# Tuning a minibinder against a DUF4065 domain-containing protein

Target, from unclassified Cenarchaeum: MIAQFLRWMSDEGLVNLDDITKNNLDGFHTRFRIQKCMFIAQHLGLDAGYSYNRYKHGPYSPTLAKDYYGFANKKADVDKEFDFSEAAACHDMMKHDNDWLEIGTTLIHASKGHNSIDPLIEYVECIKYPYSRKYIESVFDDLRETKIARIFDRLVV

Starting binder, 64 residues: MSLRRRFLRELREYFKRRAREAGKSFDGSEGFDDAELEIILAVSNASDDDVKIMAALFEIFFKQ

The predicted pose of the binder on its target:
């Protein structure tokens, strides 16, 4: 799965695979975007089995990191295409910048612990305190216009 | 600002002080331990009446 996913990201222009292991800003941005892209893909229905923890830059999966470092070091060949029905929806969300992705994935991740919209926003405002409430609300509004919006359907006003 | 938002800010500042006093860095959401996050989650989900009680308990037991 990981090799097909990373090849798809590269073919879509979402990642430079050579940057995965770099110890610099390009490496950080590359690994950040791999983390957020897989998080979003799983919430759109991809069955990849990664578990996510909270981290200072939003949801993070240590097992995904192990796998993408393993891919980068061995360059395992994959002939199969990435077959995911919501790949286009995932790509569209990945057009946003890193701040949007950090807050957006944090909102998605935290939503499982909430029954109401305002409590969810206030929780994220508390734990992501460098970001304004107004910005967090704008990202939430953007998410409601994506296919991932269905995860928020159970939240009351 | 609502009592809930104000109390959440007070809790955040309290947890930041505790981390600093223990010699730990406090760095975004990773800076909260699991118990702290459970408390923040509980306050964010609580009824307005329960937030009043939680804030009162915090004042009694944890503020100087």
């Amino acid at each position: 799965m990981i090799a097909q996913f990373l090849r798809w990201m590269s073919d879509e222009g979402l990642v430079n695979l050579d940057d995965i292991t770099k110890n610099n800003l390009d490496g950080f941005h590359t690994r950040f975007r791999i983390q957020k892209c897989m998080f979003i893909a799983q919430h759109l229905g991809l069955d990849a089995g990664y578990s996510y923890n909270r981290y200072k830059h939003g949801p993070y999966s240590p097992t995904l990191a192990k796998d993408y470092y393993g891919f980068a070091n061995k360059k395992a060949d994959v002939d199969k295409e990435f077959d995911f029905s919501e790949a286009a929806a995932c790509h569209d969300m990945m057009k946003h910048d890193n701040d949007w992705l950090e807050i957006g994935t944090t909102l998605i991740h935290a939503s499982k612990g909430h029954n109401s919209i305002d409590p969810l926003i206030e929780y994220v405002e508390c734990i992501k305190y460098p970001y304004s409430r107004k910005y967090i609300e704008s990202v939430f509004d953007d998410l409601r216009e994506t296919k991932i919006a269905r995860i928020f359907d159970r939240l009351v006003v | 600002m609502s009592l809930r938002r104000r109390f959440l800010r007070e809790l955040r500042e309290y947890f930041k002080r505790r981390a600093r006093e223990a010699g730990k860095s406090f760095d975004g959401s990773e800076g909260f331990d699991d118990a702290e996050l459970e408390i923040i989650l509980a306050v964010s989900n609580a009824s307005d009446d329960d937030v009043k009680i939680m804030a009162a308990l915090f004042e009694i037991f944890f503020k100087q």

The target site offers nonpolar surface at Y123, C126, I127 and Y129, acids at E122 and E125, and basic loop residues at R54, K56 and K128. Below, target residues are labelled as such; all others are the binder's. The structures are computed, so every binding effect is a prediction rather than a measurement.

## Step 1: S29E

Loop residue S29 hydrogen-bonds to the backbone of target Y55 and touches target I127. Does S29E weaken binding?

Prediction: No, binding looks unaffected. Glutamate trades the hydrogen bond for contact with target R54, perhaps an even exchange. The starting design stays.

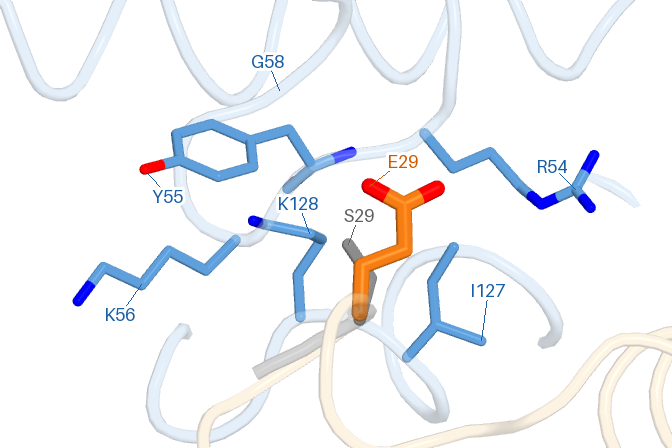
S29E near target R54, Y55 and I127, with the old side chain gray, the new one orange and target residues blue. In every panel, a dashed line is a polar contact in that particular model; the text goes by what most predictions agree on, which may be fewer bonds.

## Step 2: L41D

L41, in helix 2, rests against target H114 and Y123. Is L41D a gain, a loss or a wash?

Prediction: A loss, so leucine stays. The variant cannot be placed reliably; a charge probably suits these rings less than a hydrophobic side chain does.

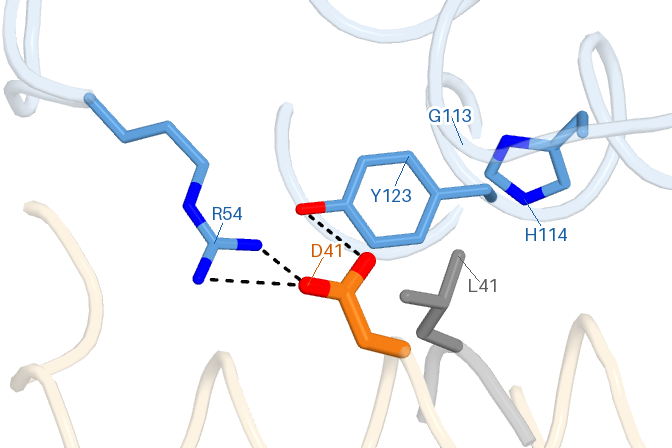
L41D beside target H114 and Y123.

## Step 3: L37A+N45W

In helix 2, L37 touches target R54, and N45 hydrogen-bonds to the backbone of target G113. Does L37A+N45W make the binder less sticky?

Prediction: Yes, far less, and the pair is dropped. No dependable binding geometry emerges. Lost leucine packing or tryptophan's bulk could be responsible.

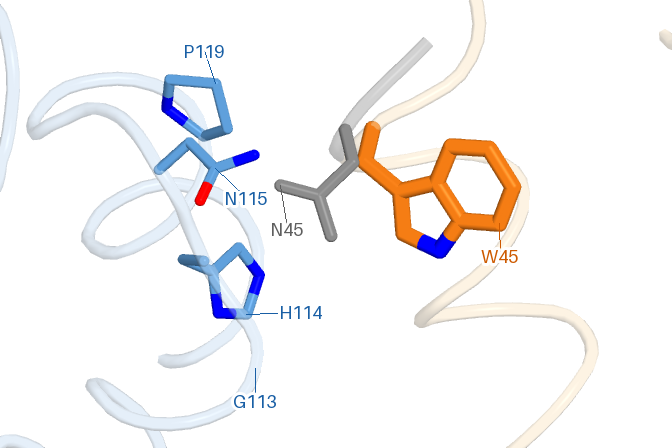
N45W near target G113 and H114.

## Step 4: R20K

R20, in helix 1, makes no lasting target contact. Does R20K help or hurt?

Prediction: Neither, so arginine stays. Lysine keeps the charge and also stays off the target, which probably explains the tie.

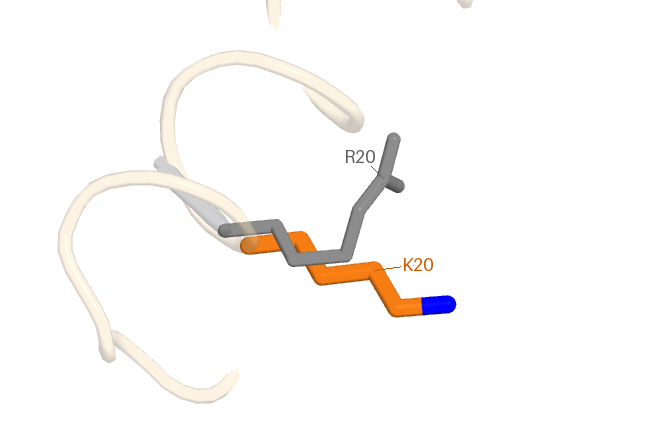
R20K, with no target residue close enough to draw.

## Step 5: R4Y+L8V

In helix 1, R4 forms a salt bridge with target E122, and L8 lies against target E122 and C126. Which binds more tightly, R4Y+L8V or the best design so far?

Prediction: The best design so far, by a wide margin. The variant's placement is uncertain. Removing the charge, shortening the hydrophobic side chain, or both may loosen this helix's hold.

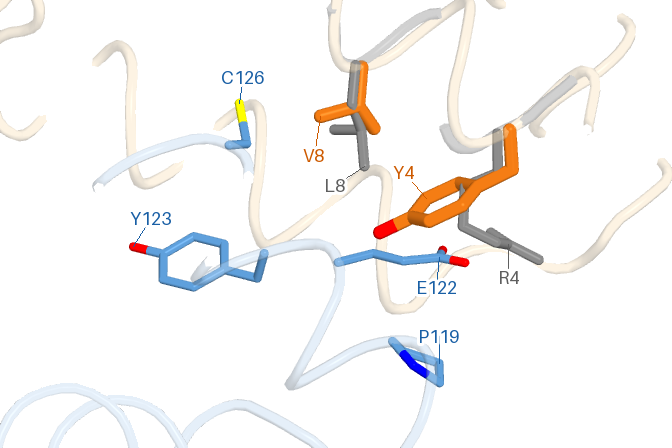
R4Y+L8V laid onto the earlier design's pose, near target E122 and C126.

## Step 6: S29E+N45K

S29 and N45 hydrogen-bond to the backbones of target Y55 and G113, respectively. Does S29E+N45K weaken binding?

Prediction: No, it strengthens it, and both carry forward. E29 forms salt bridges with target R54 and K128, while K45 lies against target G113 and H114. Elsewhere, S2 gains a hydrogen bond to target E122, and R4 meets target P119. Since S29E alone is neutral, the gain likely needs K45, by itself or together with E29.

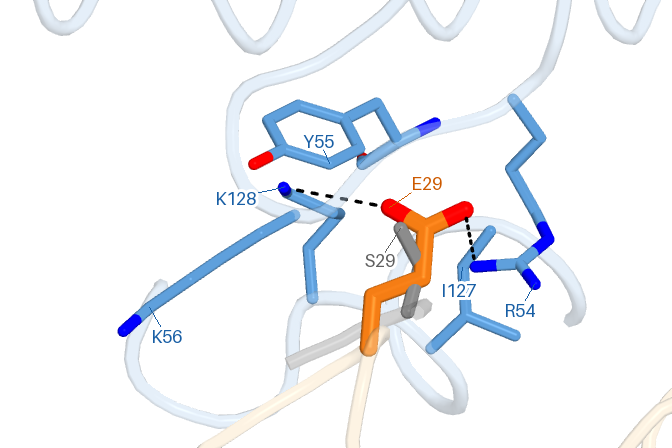
S29E near target R54, I127 and K128.

## Step 7: R12K

R12, in helix 1, hydrogen-bonds to the backbones of target E125 and C126 and leans on target C126 and Y129. A quick check on R12K: gain, loss or wash?

Prediction: Loss, so arginine stays. Lysine retains only the contact with target Y129. R9 also loses its salt bridge to target E125, and F32 its contact with target I127. Arginine's branched, hydrogen-bonding tip seems to matter beyond its charge.

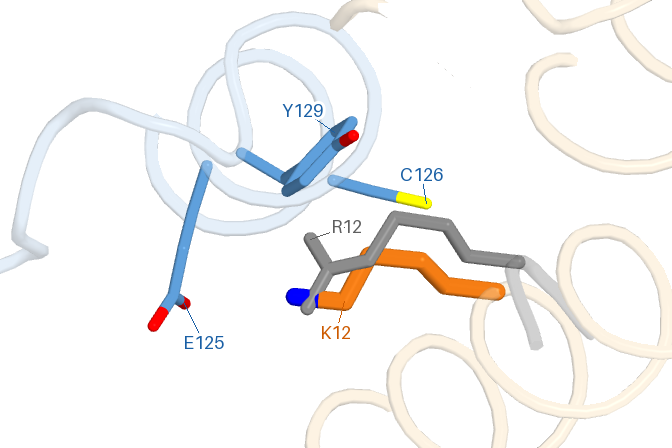
R12K beside target E125, C126 and Y129.

## Step 8: R5Y+E29Q

R5, in helix 1, pairs with target E125 but sits near the like-charged target R133. E29 bridges to target R54 and K128. With R5Y+E29Q, is the binder less sticky?

Prediction: Yes, less sticky, and neither is kept. Y5 hydrogen-bonds to target E125, and Q29 touches target K56 and K128. These neutral contacts may not repay the lost salt bridges, though neither substitution can be singled out.

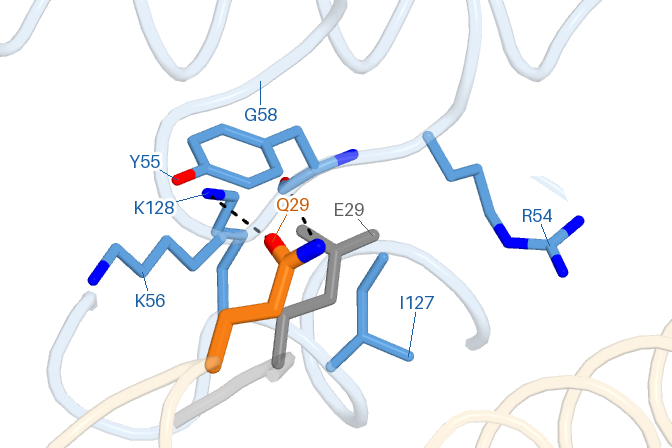
E29Q near target R54, K56 and K128.

## Step 9: K16Y+E29K

K16, in helix 1, grazes target Y129, while E29 pairs with target R54 and K128. Does K16Y+E29K help or hurt?

Prediction: Neither, so the pair is not adopted. Y16 settles against target Y129, while K29 loses the salt bridges and only brushes target K56. Aromatic packing may offset the losses here and elsewhere.

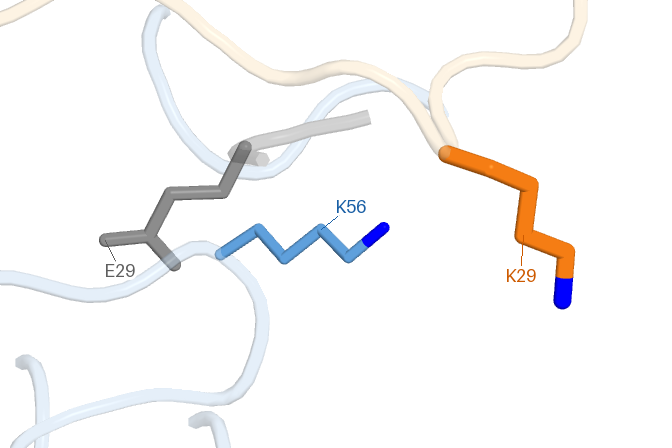
E29K near target K56, with the old binder laid onto the new pose.

## Step 10: E30S+I60K

Loop residue E30 touches target K56; I60, in helix 3, has no stable target contact. Which binds more tightly, E30S+I60K or the best design so far?

Prediction: The variant, which carries forward. S30 still touches target K56, and K60 stays off the interface, so the contacts leave this gain unexplained.

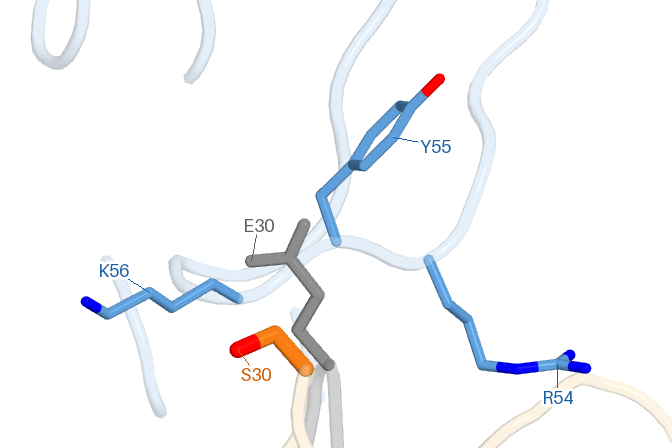
E30S near target R54, Y55 and K56.

## Step 11: E29L+K45T

E29 now has a backbone hydrogen bond with target I127 and a salt bridge with target K128. K45 touches target G113 and H114. Does E29L+K45T weaken binding?

Prediction: Yes, it does, and both are discarded. L29 rests on target Y55 and I127 without either polar link, and T45 reaches only target H114. Either loss could matter.

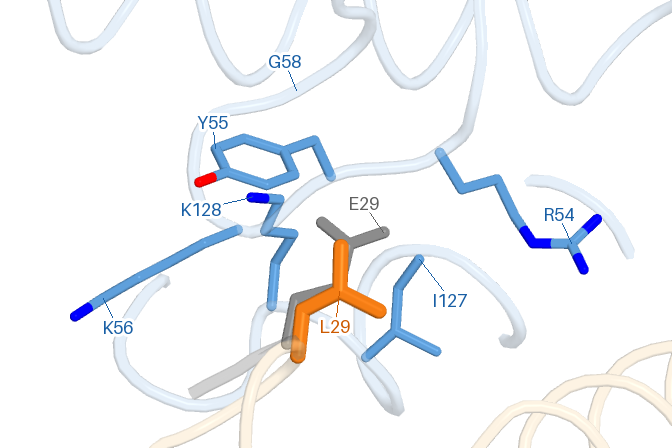
E29L near target Y55, I127 and K128.

## Step 12: R5M+E29S

R5 and E29 form salt bridges with target E125 and K128, respectively. Is R5M+E29S a gain, a loss or a wash?

Prediction: A large loss, so neither is kept. M5 touches target E122 and E125, while S29 hydrogen-bonds to target K128 and the backbone of target K56. As in step 8, giving up charge pairing at both positions is a plausible cause.

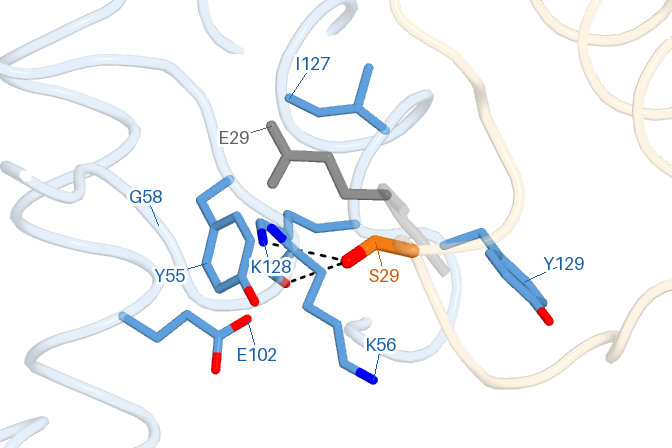
E29S near target K56, I127 and K128.

## Step 13: R9L

R9, in helix 1, now only skims target E125. Does R9L leave the binder less sticky?

Prediction: No, it becomes stickier, and L9 carries forward. Leucine nestles against target E125, probably fitting the nonpolar stem of that side chain better than flexible arginine does.

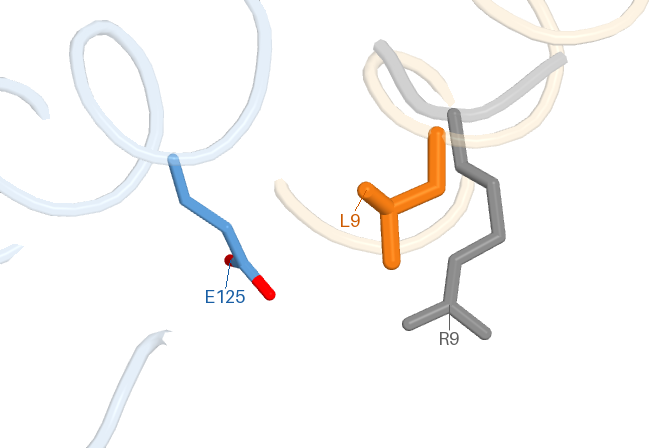
R9L beside target E125.

## Step 14: L41D+F61Y

L41 rests on target Y123; F61, in helix 3, has no lasting target contact. Does L41D+F61Y help or hurt?

Prediction: It hurts, and is set aside. D41 scarcely reaches target R54 and Y123, and R4 and R12 each lose a polar link. Step 2 points to aspartate as the likelier cause.

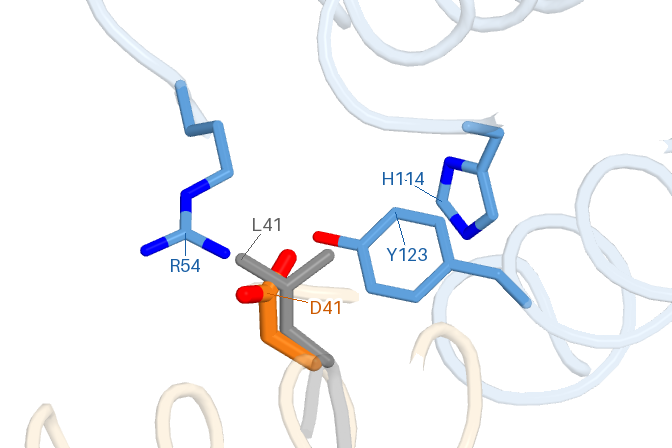
L41D near target R54, H114 and Y123.

## Step 15: D33T+E38K

Neither D33, in the loop, nor E38, in helix 2, consistently touches the target. Which binds more tightly, D33T+E38K or the best design so far?

Prediction: The variant, and both substitutions are kept. Neither new residue engages the target, so contacts do not explain it. A shift in overall charge or loop shape might contribute.

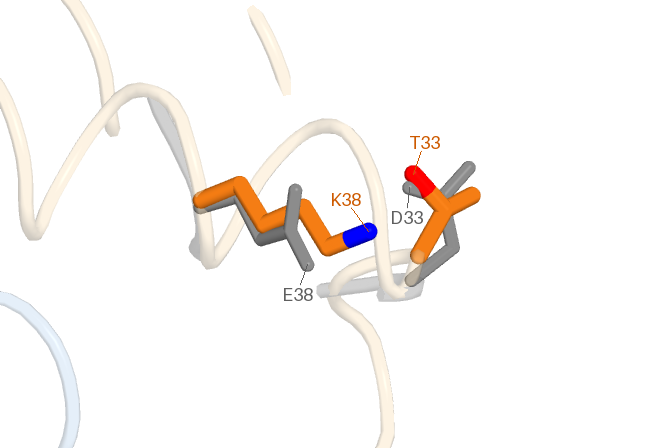
D33T+E38K, with no target residue close enough to draw.

## Step 16: R17E+L41K

R17, in helix 1, lacks a stable target contact, while L41 lies against target Y123. Does R17E+L41K weaken binding?

Prediction: Yes, so the pair is dropped. K41 still touches target Y123, and E17 stays off the interface. A penalty for charge at position 41 would fit the aspartate results, but R17E may contribute.

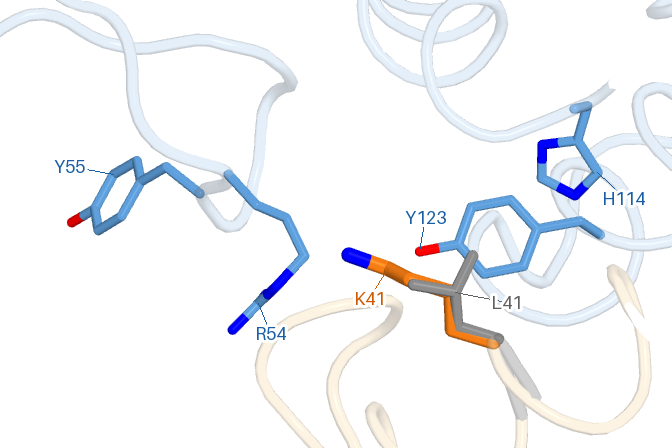
L41K near target H114 and Y123.

## Step 17: S2T+E29Y

S2, just before helix 1, hydrogen-bonds to target E122, and E29 pairs with target K128. A quick check on S2T+E29Y: gain, loss or wash?

Prediction: Loss, and neither is kept. T2 only grazes target E122, while Y29 contacts target K56, K128, P130 and Y131. The new packing apparently fails to replace the lost polar links.

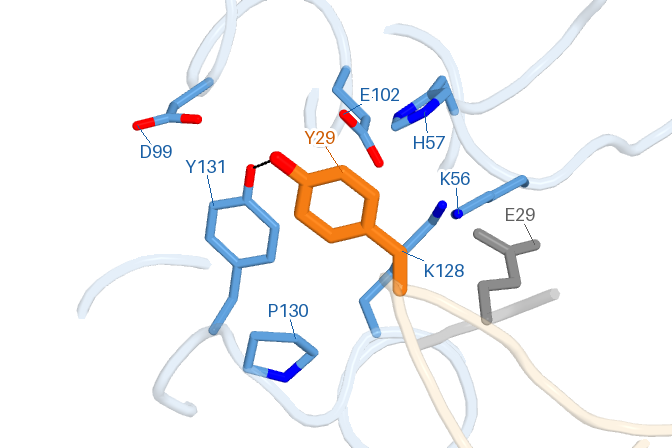
E29Y near target K128, P130 and Y131, with the old binder laid onto the new pose.

## What the predictions favor

The overall best design carries R9L+S29E+E30S+D33T+E38K+N45K+I60K and is predicted to bind far better than the start, with a confidently modelled interface.

Final binder: MSLRRRFLLELREYFKRRAREAGKSFDGESGFTDAELKIILAVSKASDDDVKIMAALFEKFFKQ

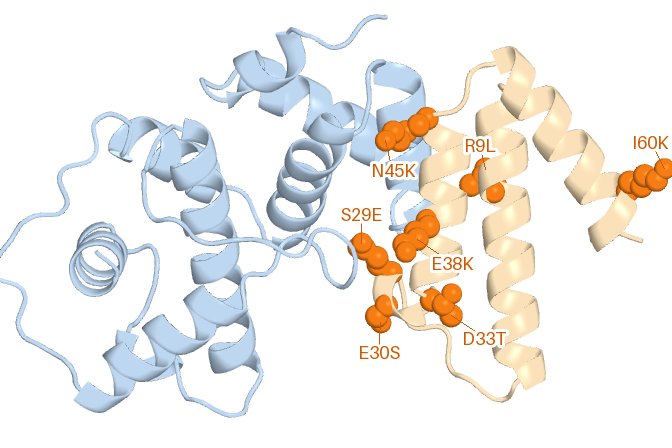
The final complex, with the target pale blue, the binder pale orange and side chains that differ from the start as orange spheres.

In helix 1, the predictions favor arginine at position 12, bonding to the backbone of target E125 and C126, and leucine at position 9 against target E125. R4, R5 and L8 also appear worth keeping, though they change only in paired substitutions.

In the loop, E29 supplies a salt bridge to target K128, but its value depends on context: it is neutral when introduced alone, and lysine is tolerated alongside Y16. In helix 2, hydrophobic I40 and L41 cover target Y123, while S44 and K45 engage target H114.

The predictions argue against a charge at position 41, lysine at position 12, and removing the salt bridges at positions 5 and 29 together. R4Y+L8V and L37A+N45W also carry large predicted costs.